# Editing a nanobody against 3-hydroxyacyl-CoA dehydrogenase

The target is 3-hydroxyacyl-CoA dehydrogenase from Microbacteriaceae.

Target sequence: MPDPRPLVTNLARCVIEILAGARDIEQIARWVSDEVYRHLLKRCVLATRARSARSASAPRPTFSVGAVRLTEPDAGVVEAVVVMHGRARSRAVAIRLEAMGARWRATAIHVL

Starting nanobody, numbered sequentially along the chain: QVQLVESGGGLVQAGGSLRLSCAASGRTDEILAVGWFRQAPGKEREFVAAINFLDDSTYYADSVKGRFTISRDNAKNTVYLQMNSLKPEDTAVYYCAAINDLDFDGAKESDYAYWGQGTQVTVSS

Every structure and binding effect described here comes from computation, not from measurement.

## Trial 1: p.Leu54Arg

Problem: The starting design is the first reference. Its Leu54, in CDR2, rests against target Leu7 and Trp31. What happens with arginine here?

Solution: Predicted affinity falls sharply, and the variant cannot be placed reliably on the target. A long, charged side chain probably suits these hydrophobic neighbours poorly. Leu54 stays.

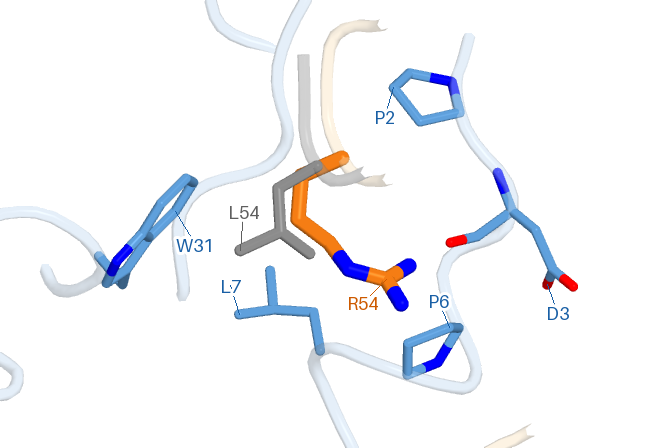
The p.Leu54Arg edit is overlaid on the reference pose, with the old side chain gray, the new one orange, and target residues including Pro6, Leu7 and Trp31 blue. Here and below, any dashes link polar atoms that lie close in one sampled model; the description keeps to bonds found in a majority of the models.

## Trial 2: p.Leu102Gln

Problem: In the binder's CDR3, Leu102 nestles among the target's helical residues Asn10, Leu11, Cys14, Ile28 and Trp31. How does glutamine compare?

Solution: It ranks far worse and yields no dependable binding geometry. Glutamine is close to leucine in size, so the likely cost is burying a polar amide in a mostly nonpolar pocket.

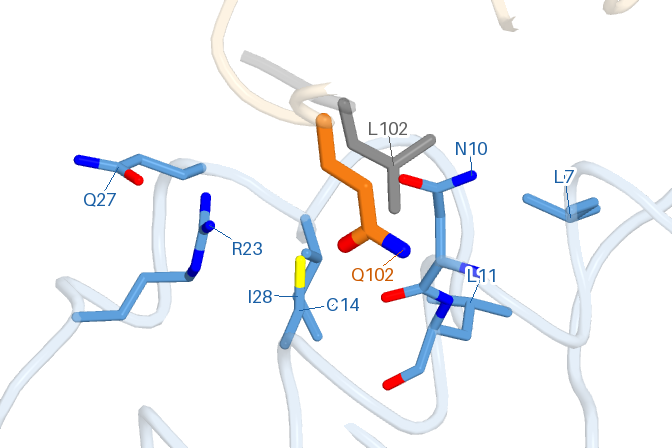
Target Leu11, Cys14 and Ile28 surround p.Leu102Gln, overlaid on the reference pose.

## Trial 3: p.Leu54Phe

Problem: What if binder Leu54, which touches target Leu7 and Trp31, becomes an aromatic phenylalanine?

Solution: The edit is predicted to weaken binding, and the new contacts are uncertain. Hydrophobicity alone seems insufficient, perhaps because a broad ring fits less well than leucine's forked tip.

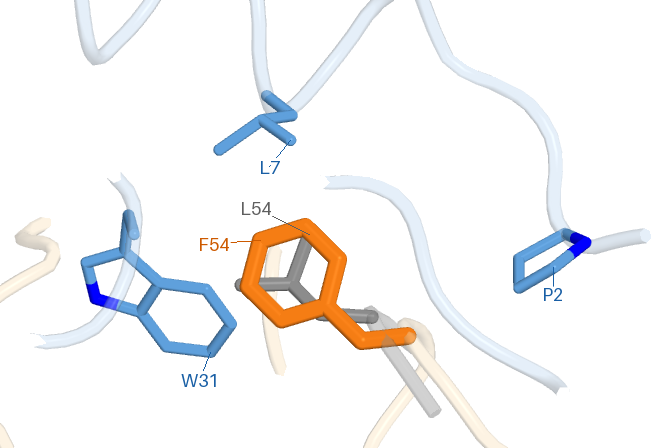
The p.Leu54Phe edit appears beside target Pro2, Leu7 and Trp31.

## Trial 4: p.Asp103Phe

Problem: Binder Asp103, in CDR3, lies against target Gln27. How does phenylalanine fare in its place?

Solution: Predicted affinity rises, and this variant becomes the reference. Phe103 still meets Gln27, while binder Asp29 gains contact with target Arg5. The ring may cover the glutamine better, without the cost of stripping water from a charge.

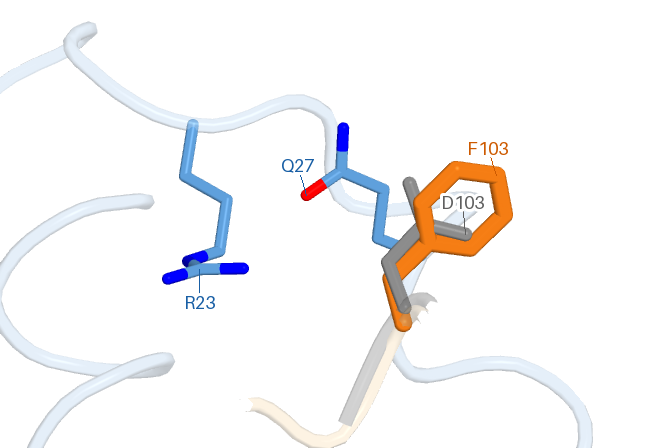
The p.Asp103Phe edit is shown with target Arg23 and Gln27.

## Trial 5: p.Leu102Trp

Problem: Binder Leu102 now touches target Leu7, Asn10, Leu11, Cys14 and Trp31. What does tryptophan do in this pocket?

Solution: It is predicted to be severely damaging, leaving the nanobody's placement unresolved. The double ring is probably too bulky for the space.

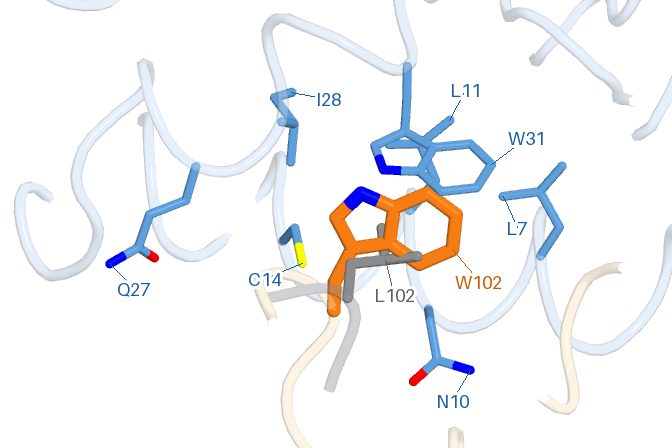
Target Leu7, Leu11, Cys14 and Trp31 frame p.Leu102Trp.

## Trial 6: p.Phe103Met

Problem: Binder Phe103 leans on target Gln27. How does a flexible methionine compare?

Solution: Methionine is inferior by the score, so Phe103 stays. Met103 also reaches Gln27, and the contacts alone do not explain the difference. A flat, rigid ring may simply lie better against the amide.

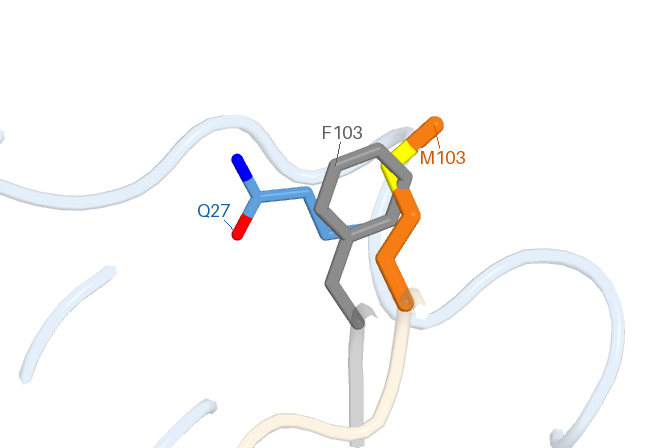
The p.Phe103Met edit is drawn next to target Gln27.

## Trial 7: p.Leu102Phe

Problem: What follows when phenylalanine replaces binder Leu102 among target Leu7, Asn10, Leu11, Cys14 and Trp31?

Solution: The edit is predicted to be tolerated, ranking about level, and is not kept. Phe102 retains those neighbours and adds target Ile28. Binder Leu54 picks up target Pro6, but binder Phe103 loses Gln27. The pocket seems to accept a single ring, with gains and losses that may cancel.

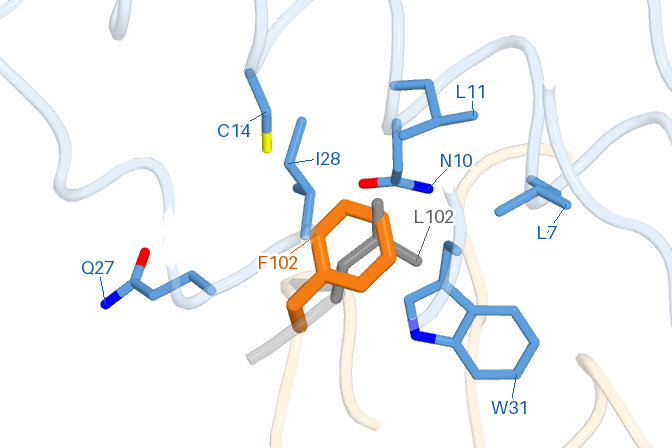
The p.Leu102Phe edit sits among target Leu11, Cys14, Ile28 and Trp31.

## Trial 8: p.Leu54Ile

Problem: Binder Leu54 contacts target Leu7 and Trp31. What is the effect of its isomer, isoleucine?

Solution: The variant ranks far worse, with no trustworthy model of the complex. Isoleucine branches nearer the backbone, which suggests that this position depends on shape as well as hydrophobicity.

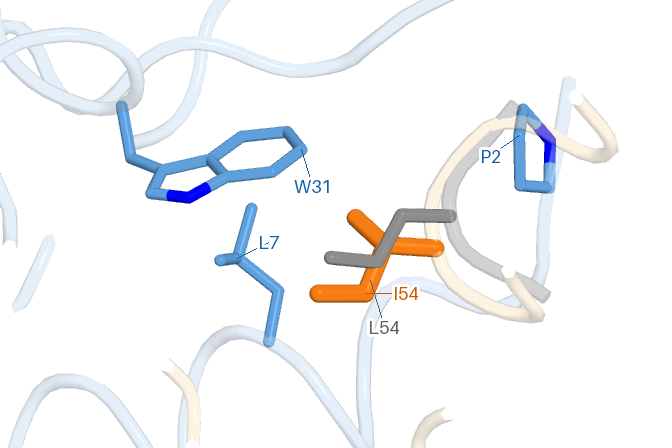
Target Pro2, Leu7 and Trp31 accompany p.Leu54Ile.

## Trial 9: p.Glu30Gln, p.Phe53Leu and p.Leu102Ile

Problem: In the binder's CDR1, Glu30 makes a salt bridge with target Arg13 and a backbone hydrogen bond to Asn10. Binder Phe53, in CDR2, grazes target Pro2, and Leu102 fills its pocket. What happens when they become glutamine, leucine and isoleucine, respectively?

Solution: Together they are predicted to strengthen binding, and all enter the reference. Gln30 gives up those bonds and only brushes target Asn10 and Val65. Leu53 still grazes Pro2, and Ile102 sits against target Leu11, Cys14 and Trp31. Binder Asp55 gains target Arg103, while binder Asp29 loses its firm contact with Arg5. The loops may settle more favorably, but no single edit can take the credit.

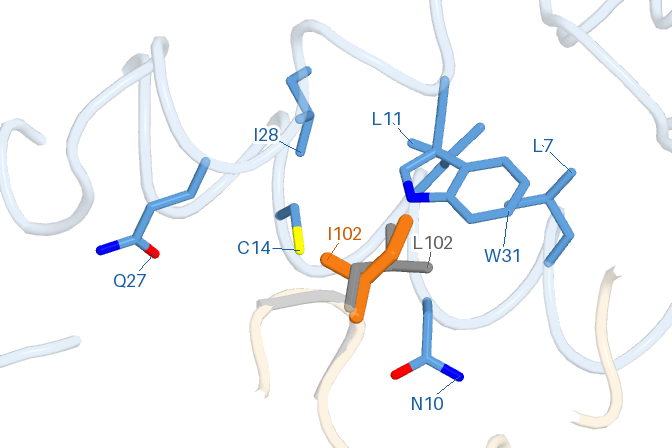
The p.Leu102Ile edit is shown among target Leu11, Cys14 and Trp31.

## Trial 10: p.Asp29Tyr

Problem: Binder Asp29, in CDR1, only skims target Arg5 and Pro6. What does the larger tyrosine do?

Solution: Predicted affinity is essentially unchanged, so Asp29 stays. Tyr29 lies against target Thr9 and Val65, but binder Asp55 loses target Arg103, possibly offsetting the added packing.

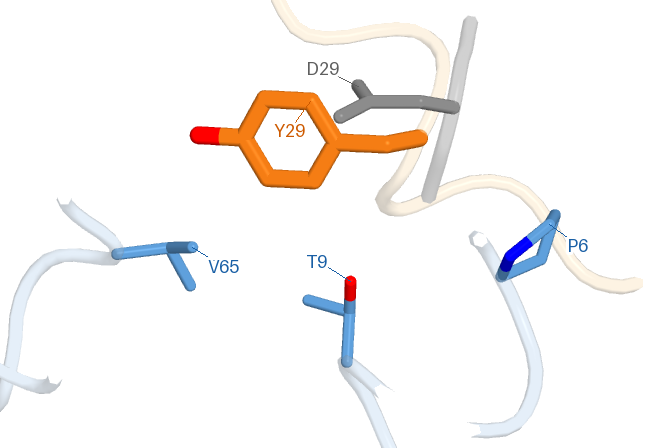
The p.Asp29Tyr edit appears with target Pro6, Thr9 and Val65.

## Trial 11: p.Asn52Ile

Problem: Binder Asn52, in CDR2, makes glancing contact with target Trp31. How does a nonpolar isoleucine fare?

Solution: It ranks worse and is dropped. Ile52 finds no consistent target partner, although binder Gln30 gains a backbone hydrogen bond to target Asn10. The contacts leave the loss unexplained; asparagine might help shape the loop.

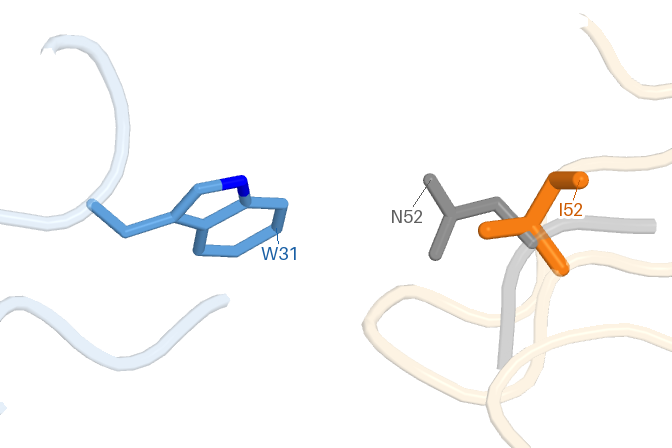
Target Trp31 is drawn beside p.Asn52Ile.

## Trial 12: p.Arg27His, p.Asp29Ala and p.Ile102Arg

Problem: In CDR1, binder Arg27 lightly touches target Val65, and Asp29 skims target Arg5 and Pro6. Binder Ile102 meets target Leu11, Cys14 and Trp31. What comes of histidine, alanine and arginine, respectively?

Solution: The combination is predicted to weaken binding greatly, and no reliable arrangement emerges. A charge in the nonpolar pocket is a plausible cause, given the glutamine result at 102, but the edits are not tested separately.

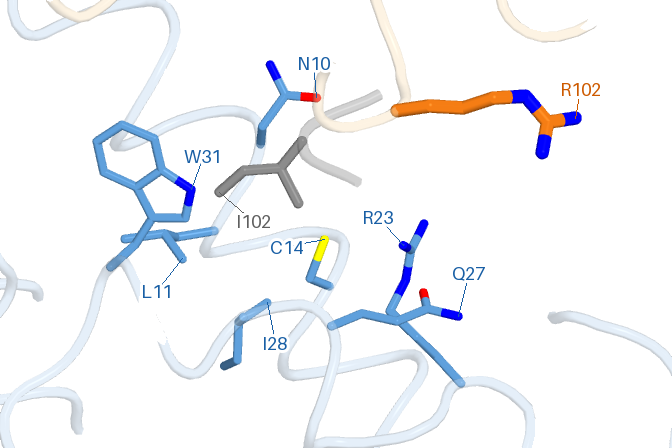
The p.Ile102Arg edit is overlaid on the reference pose near target Leu11, Cys14 and Trp31.

## Trial 13: p.Asp101Asn

Problem: Binder Asp101, in CDR3, forms a salt bridge with target Arg23. What happens with neutral asparagine?

Solution: Predicted affinity falls steeply, and the binding geometry becomes uncertain. Since asparagine nearly preserves the shape, the negative charge facing Arg23 is probably what matters.

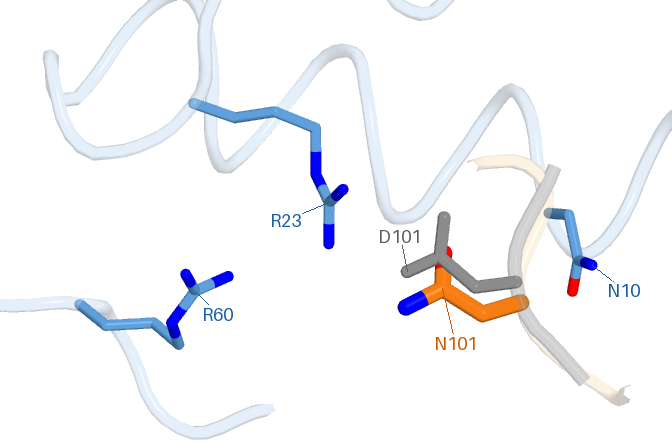
Target Asn10, Arg23 and Arg60 are shown around p.Asp101Asn.

## Trial 14: p.Asp55Asn

Problem: Binder Asp55, in CDR2, rests against target Arg103. How does the same acid-to-amide edit play out here?

Solution: It is far inferior by the score, with no credible placement on the target. Although the reference shows no salt bridge here, attraction to nearby target arginines may be important.

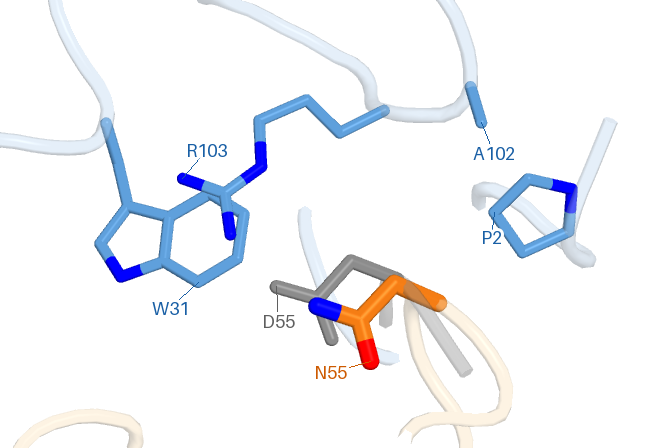
The p.Asp55Asn edit appears near target Pro2, Trp31 and Arg103.

## Trial 15: p.Leu32Val

Problem: Binder Leu32, in CDR1, contacts target Pro6 and Asn10. What does the shorter valine do?

Solution: The edit is predicted to be advantageous and joins the reference. Val32 keeps only Asn10, while binder Leu54 reaches Pro6 and binder Gln30 hydrogen-bonds to target Arg13. Trimming this side chain may let its neighbours settle closer.

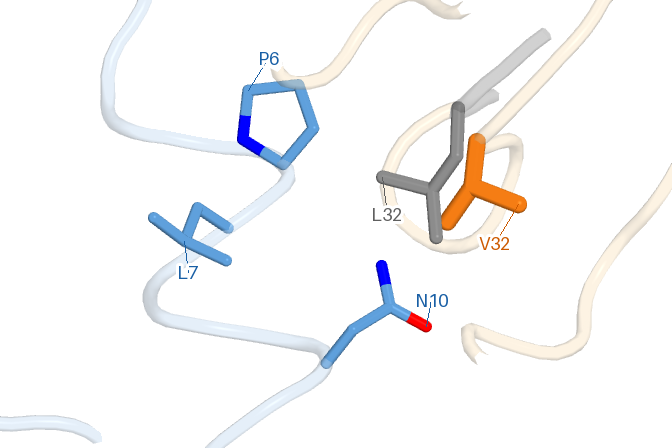
Target Pro6, Leu7 and Asn10 border p.Leu32Val.

## Trial 16: p.Leu54Glu

Problem: Binder Leu54 now lies against target Pro6, Leu7 and Trp31. How does glutamate compare?

Solution: Glutamate is predicted to be highly damaging, and its contacts cannot be assigned with confidence. Taken with the arginine result, this suggests that the hydrophobic patch disfavors either charge.

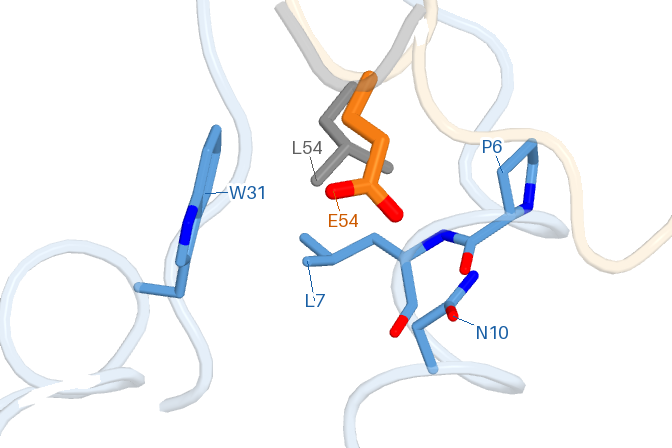
The p.Leu54Glu edit is overlaid on the reference pose beside target Pro6, Leu7 and Trp31.

## Trial 17: p.Gln30Glu

Problem: Binder Gln30 hydrogen-bonds to target Arg13. What happens on returning to the original glutamate?

Solution: The variant ranks about the same, and Gln30 stays. Glu30 only brushes target Asn10 and Arg13, without rebuilding the starting salt bridge. Charge here appears to matter little in this setting.

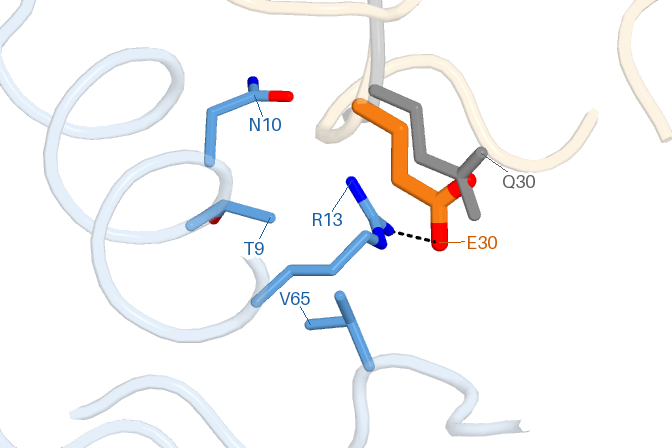
The p.Gln30Glu edit is drawn with target Thr9, Asn10, Arg13 and Val65.

## Trial 18: p.Leu53Phe

Problem: Binder Leu53 has only marginal contact with target Pro2 and Asp3. What happens on returning to phenylalanine?

Solution: This variant is superior by the score and becomes the reference. Phe53 rests on target Pro6, and binder framework residue Asn74 gains a hydrogen bond to target Asp3. Aromatic rings often pair well with proline, and the smaller Val32 may have made room for this one.

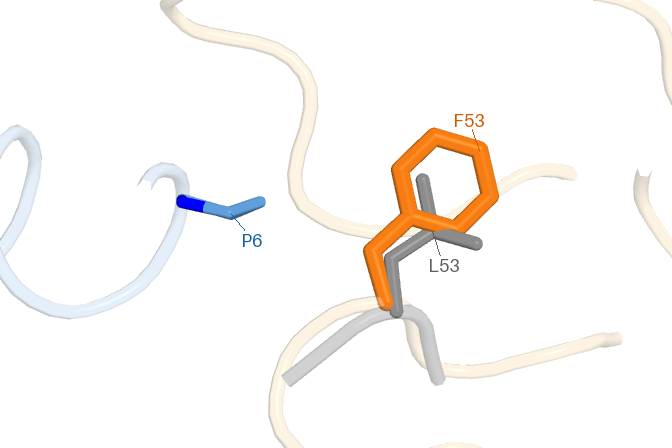
Target Pro6 is shown beside p.Leu53Phe.

## The resulting design

The trial 18 variant is the best overall. It ranks far better than the start, and its interface is predicted with confidence. It carries p.Glu30Gln, p.Leu32Val, p.Leu102Ile and p.Asp103Phe, with position 53 back at its original phenylalanine.

Final sequence: QVQLVESGGGLVQAGGSLRLSCAASGRTDQIVAVGWFRQAPGKEREFVAAINFLDDSTYYADSVKGRFTISRDNAKNTVYLQMNSLKPEDTAVYYCAAINDIFFDGAKESDYAYWGQGTQVTVSS

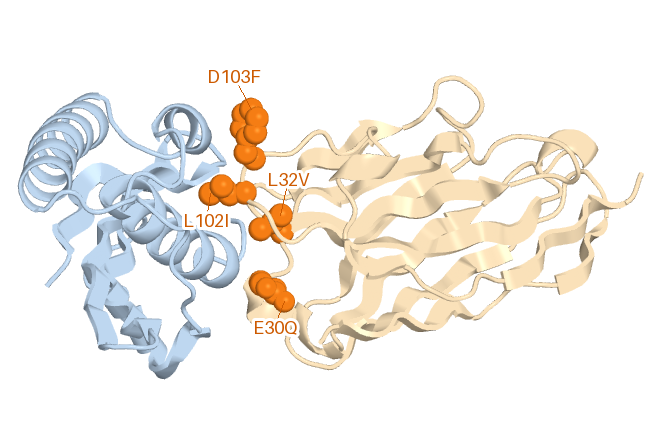
The whole final complex shows the target in pale blue and the binder in pale orange, with orange spheres for side chains that differ from the start.

## What this target wants from a binder

The predictions favor closely fitted hydrophobic side chains at binder positions 54 and 102. Against target Pro6, Leu7 and Trp31, Leu54 outranks every replacement tried. Position 102, finally surrounded by target Asn10, Leu11, Cys14, Ile28 and Trp31, accepts isoleucine, leucine or phenylalanine.

Around this core, they favor aspartates at binder positions 101 and 55. In the final model these form salt bridges with target Arg23 and Arg30, respectively, and Asp55 also touches Trp31. Phenylalanine is preferred at 103 against target Gln27 and at 53 against target Pro6, along with a compact valine at 32 and asparagine at 52. Binder positions 29 and 30 appear more forgiving.

The predictions argue against charge or altered shape at 54, against polar or oversized side chains at 102, and against neutralizing Asp55 or Asp101.